Substitutions in a nanobody against a PAAR domain protein

The target was a PAAR domain-containing protein from Pseudomonadota, possibly a single domain of it.

Target sequence: MIAKSEAYQSDACLERKNMIVPVVCIGDRTSHGGEVIEGFPHADVNGRIPAGVGHQVSCPKCGGTYPIVGPGPGPTLNNIEIAADGMSTACGAKLIAKETDVKLG

Starting nanobody, numbered sequentially like the target: EVQLVESGGGLVQAGESLRLSCAASGSSSRILYGGWYRQPPGKQREGVAAILSRGTTEYAESVKGRFAISKANAKNTVYLQMNSLRPEDTAVYYCKVIIGGPTYWGQGTQVTVSS

This is the structural model for those sequences.
């Protein structure tokens, strides 16, 4: 949920540390029936392993694995954009995040 | 349904080896992520080693060269070979597995390394 800034002057709290992002993680599915199989193995978001641009996704419809493509929602880990709900893979599948209210900070 | 069974912990002397196992039962899916974490006495849980479905591994700097993570897909089991153990490796070790979508944690196994 995006809340208006109490300072007025802007309608969004884009400067807040605790951004809410529908983060895509290993095990999440795609619109092609695929599954995210790579992520940041050293990271942990609510017990799950977040994925980013370039990480591989299996795709039974298109055969093989395909990388997540950008652009992402803005947050990065080690200069790699974090993947979010609705982003695509190189084969055109759409990522489906299980959790839509993940805080990043 | 999915249950993790951890084994292989115990008490050893510095310089010895242990092999931890974490077997996932109750799923026909393969393991997408296997990881080992540890919680030393009075400290926060920290990551030790991880392996992805395609075999990529990562290690904490403090264990590189001494520990080796592996998996056996046919058994849905993740292993941690711990060589050249040191007293600072003393901790409760937990496996973390992603299989069939969800994440599962093991119950923890105590590893104690005496000097």
């Amino acid at each position: 949920m995006i809340a208006k800034s109490e300072a007025y002057q802007s309608d969004a709290c884009l400067e807040r540390k605790n951004m809410i992002v529908p983060v895509v993680c290993i095990g999440d599915r795609t619109s092609h029936g695929g599954e995210v199989i790579e992520g940041f193995p050293h990271a942990d978001v609510n017990g799950r392993i977040p994925a980013g641009v370039g990480h591989q996704v299996s795709c039974p419809k298109c055969g093989g694995t395909y990388p997540i493509v950008g652009p992402g929602p803005g947050p990065t880990l080690n200069n790699i954009e974090i993947a979010a709900d609705g982003m695509s893979t190189a084969c055109g599948a759409k990522l489906i995040a299980k959790e839509t209210d993940v805080k990043l900070g | 349904e999915v249950q993790l069974v951890e084994s292989g912990g115990g008490l050893v002397q510095a310089g010895e080896s242990l092999r931890l196992s974490c077997a996932a039962s109750g799923s026909s899916s393969r393991i997408l992520y296997g990881g080992w974490y540890r919680q030393p006495p009075g400290k926060q849980r920290e990551g030790v080693a991880a392996i992805l479905s395609r075999g990529t591994t990562e290690y904490a700097e403090s264990v590189k060269g001494r520990f080796a993570i592996s998996k056996a897909n046919a058994k849905n089991t993740v292993y941690l070979q711990m060589n050249s153990l040191r007293p600072e490796d003393t901790a409760v070790y937990y496996c973390k597995v992603i299989i069939g979508g969800p994440t599962y944690w093991g119950q923890g196994t105590q590893v104690t390394v005496s000097s």

All structures and binding effects here were computed rather than measured, and they may be mistaken.

Design 1. With Y33K/L52R engineered into the binder, the target was predicted to find it a looser partner. The substitutions put long, positively charged side chains in place of an aromatic ring in CDR1 and a leucine in CDR2. Neither the starting nanobody nor the variant could be placed reliably on the target, so no contacts explain the difference. The starting sequence remained the best design so far.

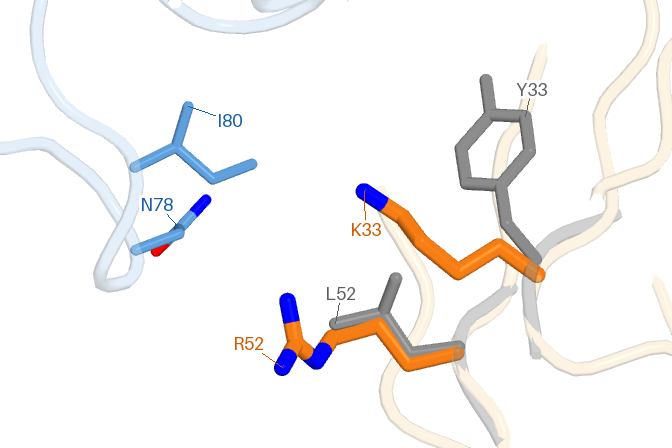
Y33K/L52R near target N78 and I80, with old side chains in gray, new ones in orange and target residues in blue. The close-ups each come from a single predicted structure, whose polar contacts are dashed; only those that persist from model to model count as bonds in the text.

Design 2. With Y33F/L52Y, the binder appeared in the model to bind less tightly than the starting sequence. This pair removed a hydroxyl from the CDR1 ring and introduced a phenol in CDR2. The binding mode stayed uncertain, neither substitution could be judged separately, and both were dropped.

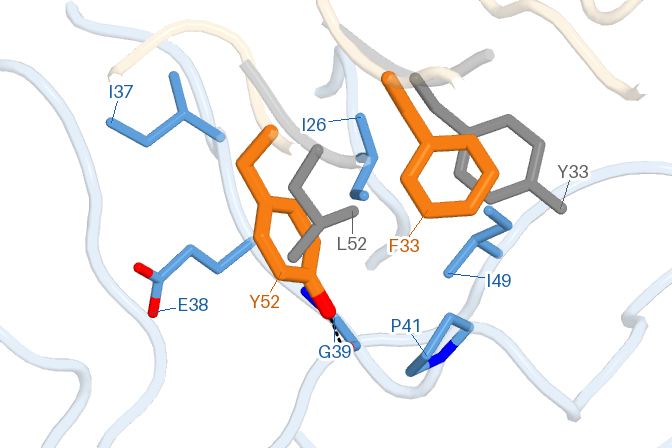
Y33F/L52Y with target I26, I37, E38, G39, P41 and I49.

Design 3. The L52W/P102V variant was predicted to bind less strongly than the starting sequence. Tryptophan added considerable bulk to CDR2, while valine lifted proline's constraint on the CDR3 backbone. No trustworthy complex emerged to show which mattered, and neither was kept.

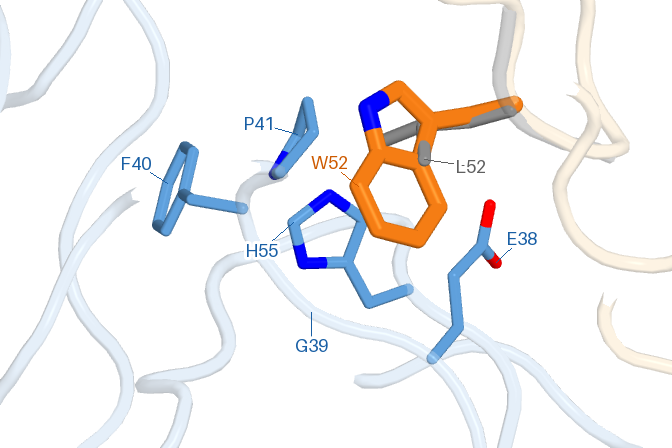
L52W beside target E38, G39, F40, P41 and H55.

Design 4. L32Y was expected to weaken the complex with the target. It exchanged a branched aliphatic side chain in CDR1 for a longer aromatic one with a polar tip. With the docking still unresolved, I could not tie the loss to any contact. Leucine stayed.

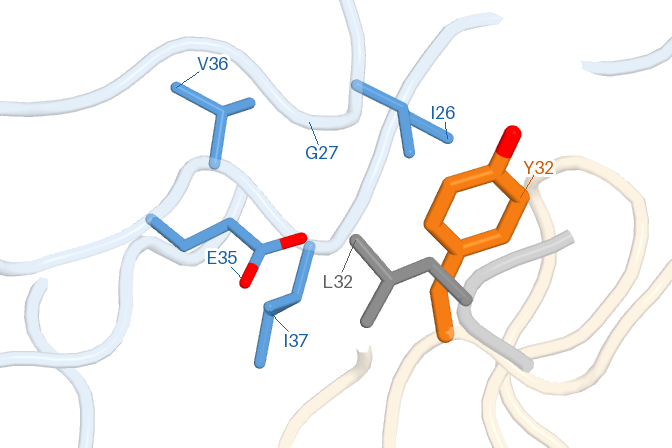
L32Y near target I26, G27, E35, V36 and I37.

Design 5. For L52I/I98Y, computed binding to the target was lower than for the starting sequence. Isoleucine moved the branch of the CDR2 side chain closer to the backbone, and tyrosine enlarged position 98 in CDR3. Again there was no dependable interface to interpret, and the pair was set aside.

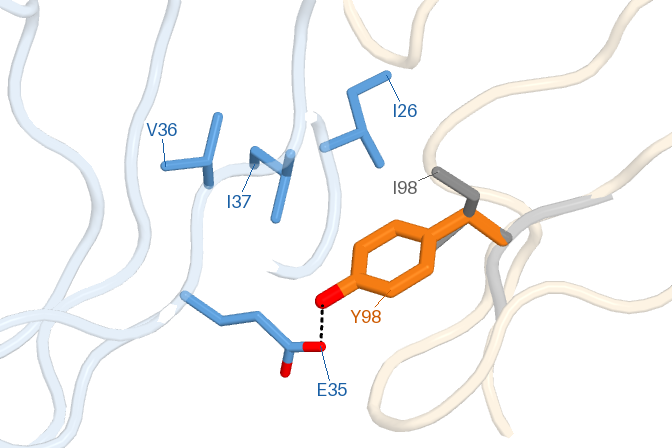
I98Y near target I26, E35, V36 and I37.

Design 6. Introducing S53L/G100Y gave the target what was predicted to be a looser partner. Both substitutions added bulk, at a small polar residue in CDR2 and a flexible glycine in CDR3. The binder's orientation remained ambiguous, leaving the cause open and the starting sequence still in front.

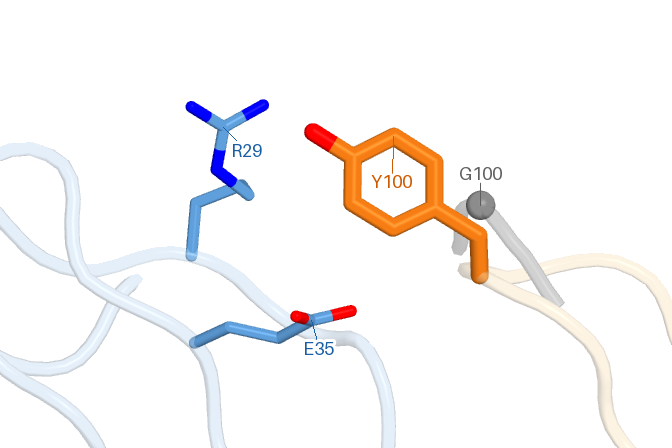
G100Y with target R29 and E35.

Design 7. With L52F/I98V, the binder appeared to bind far more tightly in the prediction, and this became the best design so far. Where the starting sequence had no definite placement, the variant had a clear one. F52 in CDR2 lay against target I26, E38, G39 and P41, while V98 in CDR3 only grazed target I26 and I49. A flat, nonpolar ring plausibly suits that patch, where a glycine leaves the backbone accessible beside a proline and an isoleucine. Still, the substitutions arrived together, and the smaller valine may have helped the fit. Both were carried forward.

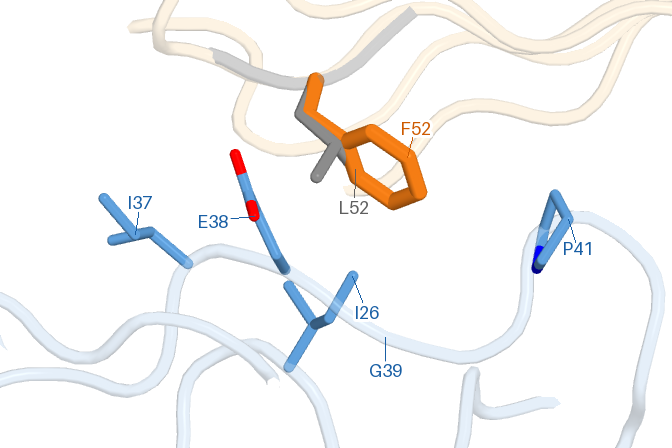
L52F with target I26, I37, E38, G39 and P41.

Design 8. The T56H variant probably bound less strongly than design 7, going by the model. T56 in CDR2 had made a hydrogen bond to target E38, whereas histidine found no lasting partner. Binder V98 settled more closely against target I26, but the salt bridge from binder R30 to target E35 was lost, as was the hydrogen bond from binder T103 to the backbone of target G47. A short hydroxyl side chain seems to meet this carboxylate better than a larger imidazole, so threonine was retained.

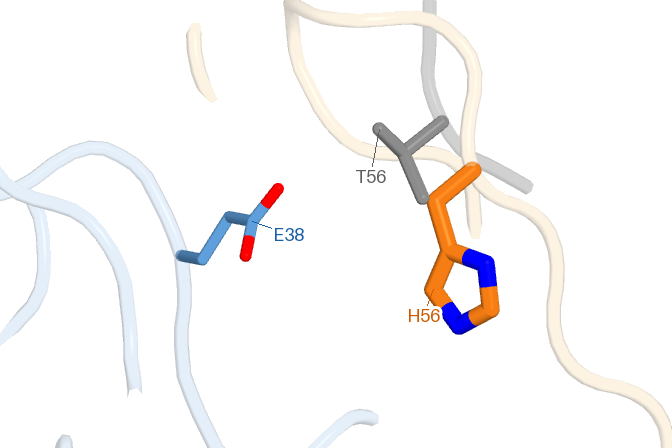
T56H beside target E38.

Design 9. S53P was expected to weaken the complex greatly relative to design 7. S53 in CDR2 had only brushed target I37, yet with proline there the binder could no longer be placed with any certainty. So slight a contact hardly accounts for this. Proline removes the backbone NH and restricts the loop's geometry, and I suspect it displaced the neighbouring F52. It was not kept.

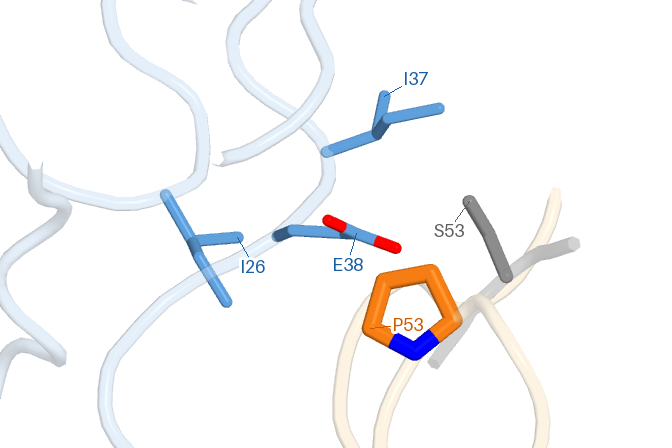
S53P near target I26, I37 and E38.

Design 10. For K96P, predicted binding was much lower than for design 7. K96, at the base of CDR3, had formed a salt bridge with target D44 and rested against target I49, a natural use of lysine's charged tip and hydrocarbon stem. The proline variant had no well-defined binding mode. Proline lacks both the charge and the reach, and it may also have distorted the strand leading into the loop. Lysine stayed.

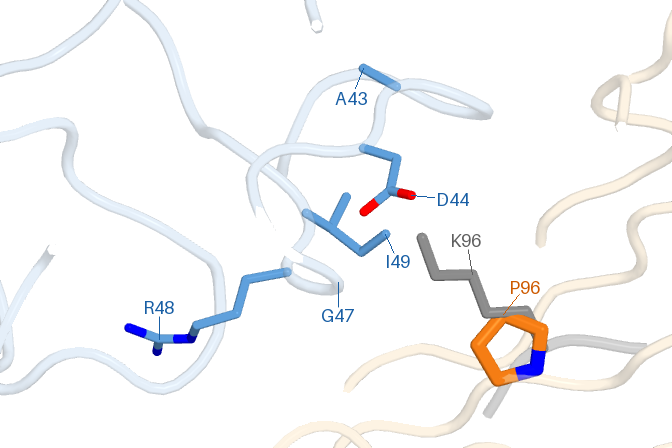
K96P with target A43, D44, G47, R48 and I49.

Design 11. With F52V built in, the target was predicted to find the binder a far looser partner than design 7. The CDR2 ring had covered target I26, E38, G39 and P41, and without it the defined complex was gone, even though binder V98 remained. Valine is hydrophobic but presumably too short to span this patch. This single substitution showed that design 7 depended on its phenylalanine, which was retained.

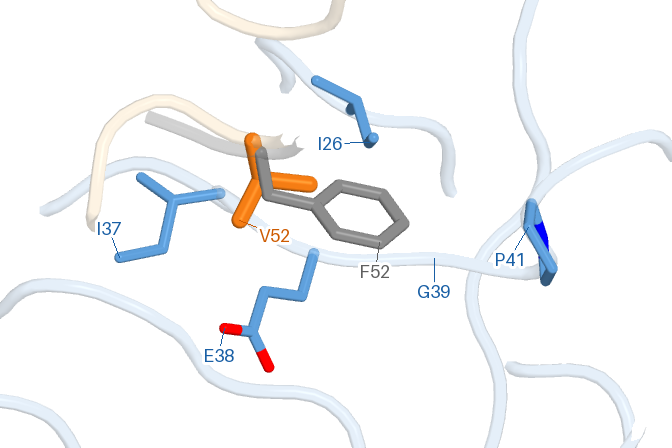
F52V with target I26, I37, E38, G39 and P41.

Design 12. With S28I, the modelled binder appeared to bind more tightly than design 7, making it the best design so far. Neither serine nor isoleucine at this CDR1 position made persistent contact with the target. The one addition lay elsewhere, where binder R45 came to rest against target Y8. The branched side chain may have influenced the loop's conformation, but the contacts do not really explain the gain. I28 was carried forward.

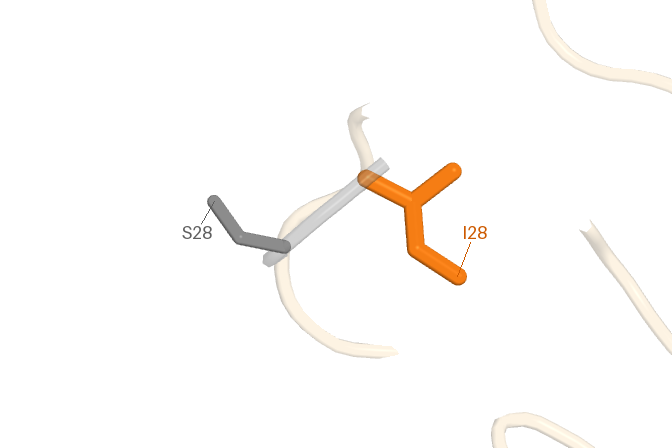
S28I, with no target residue close enough to be drawn.

Design 13. The V98P/G100H variant was predicted to bind much less strongly than design 12. Both CDR3 residues had made only glancing contacts, V98 with target I26 and I49, and G100 with target G27 and E35. After the exchange, no reliable placement remained. Introducing a proline and removing a glycine both limit the backbone, so an altered loop shape is a reasonable guess, though this design could not separate the two. The pair was dropped.

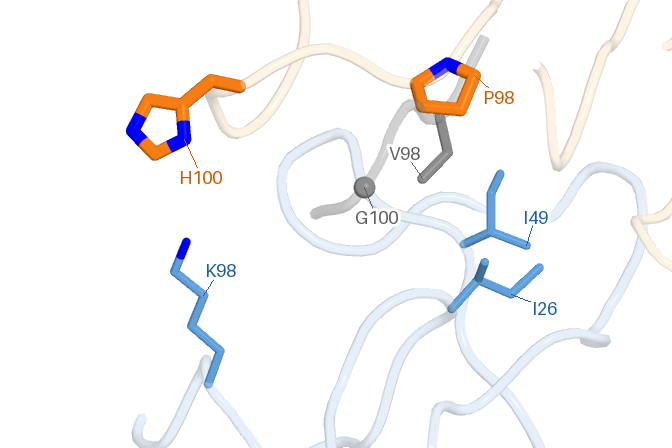
V98P/G100H near the target's I26, I49 and K98.

Design 14. G100H/T103S was expected to strengthen the complex relative to design 12, and it became the best design so far. In CDR3, H100 lightly touched target I26 and G27, where glycine had skimmed G27 and E35. T103 had leaned on target G47 and hydrogen-bonded to its backbone. S103 gave up the packing, kept a hydrogen bond to that backbone, and also showed a main-chain-to-main-chain bond with G47. Binder K96 gained a hydrogen bond to the backbone of target A43, and binder V98 closed onto target I49. Meanwhile, binder Y33 lost its contact with target I26, and binder R45 its contact with target Y8.

Removing threonine's methyl may have let the backbones pair more closely, but neither substitution was tested alone, and both were kept. That histidine was tolerated here points to proline as the likelier problem in design 13.

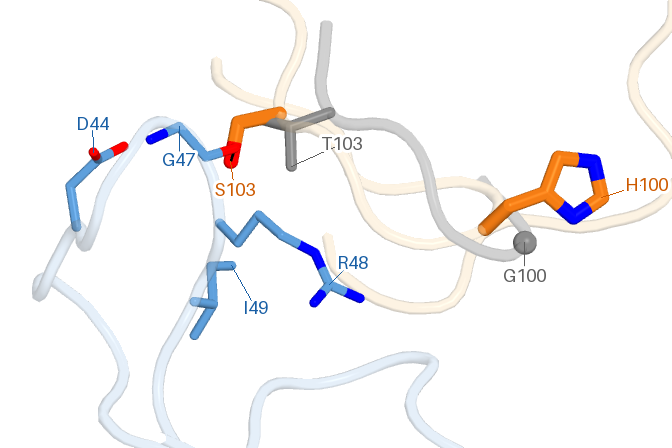
G100H/T103S with target D44, G47, R48 and I49.

Design 15. For R30Y, computed binding was lower than for design 14. R30 in CDR1 had formed a salt bridge with target E35, while tyrosine made no consistent contact. The hydrogen bond from binder K96 to the backbone of target A43 also disappeared. A neutral, stiffer ring apparently could not replace a flexible cation reaching to the glutamate, so arginine stayed.

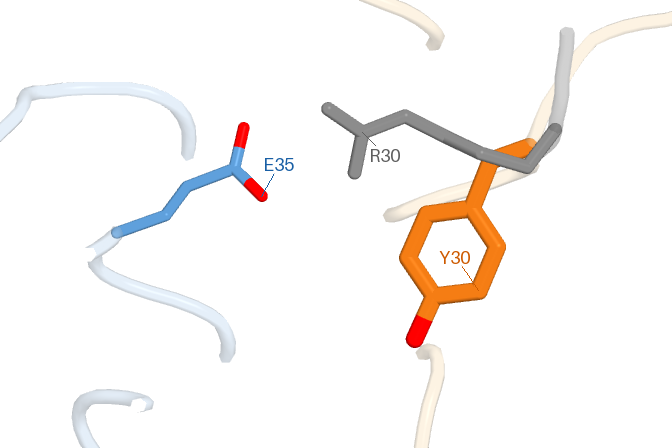
R30Y beside target E35.

Design 16. Engineering G101V into the binder gave the target a predicted partner far looser than design 14. G101 in CDR3 had sat just within reach of target I26, G47 and R48. Valine held none of these contacts, and the binder shifted. Binder Y33 lost both its packing and its hydrogen bond with target P41, bonding instead to the backbone of target H42. Binder K96 switched its backbone hydrogen bond from target A43 to G47, and binder H100 gained a hydrogen bond to target E35. These new bonds did not compensate. Glycine probably allowed a close approach or a turn that a branched residue could not, and it was retained.

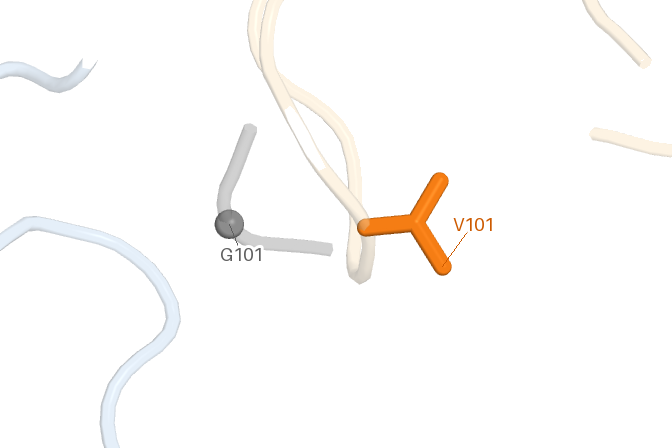
G101V, with no target residue near enough to be shown.

The best design overall was design 14, carrying S28I/L52F/I98V/G100H/T103S. It had a well-defined modelled interface and was predicted to bind far better than the starting nanobody.

Final sequence: EVQLVESGGGLVQAGESLRLSCAASGSISRILYGGWYRQPPGKQREGVAAIFSRGTTEYAESVKGRFAISKANAKNTVYLQMNSLRPEDTAVYYCKVVIHGPSYWGQGTQVTVSS

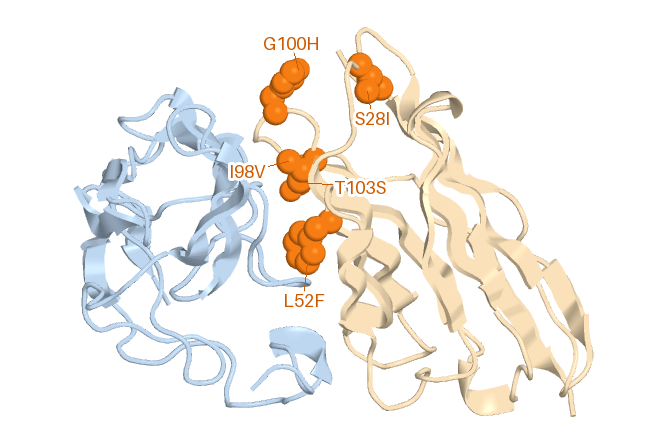
The whole final complex, with the target in pale blue, the binder in pale orange and the side chains that differ from the start as orange spheres.

For this target, the predictions favored a hydrophobic centre surrounded by polar contacts. At the centre, phenylalanine at binder position 52 covered target I26, E38, G39 and P41. Valine could not replace it, and tyrosine and tryptophan, tried only alongside other substitutions, did not yield a defined complex. Binder L32 lay against target I26 and E35, Y33 against P41 and I49, and V98 against I49. Binder A50 and E58 also flanked target P41, while framework Y37 and the backbones of V48 and A49 engaged target H42.

Around that centre, the models favored matching the target's acidic residues, with binder R30 for E35, K96 for D44 and the T56 hydroxyl for E38. Binder R54, never varied, also formed a salt bridge with target E38, hydrogen-bonded to T65 and lay against I37 and Q56. In CDR3 the preferred combination had glycine at 101, histidine at 100 and serine at 103, the serine pairing with the backbone of target G47. Isoleucine at binder 28 helped for reasons that stayed unclear. The predictions argued against proline at binder positions 53, 96 and probably 98, a branched side chain at 101, and rings in place of the polar partners at 30 and 56.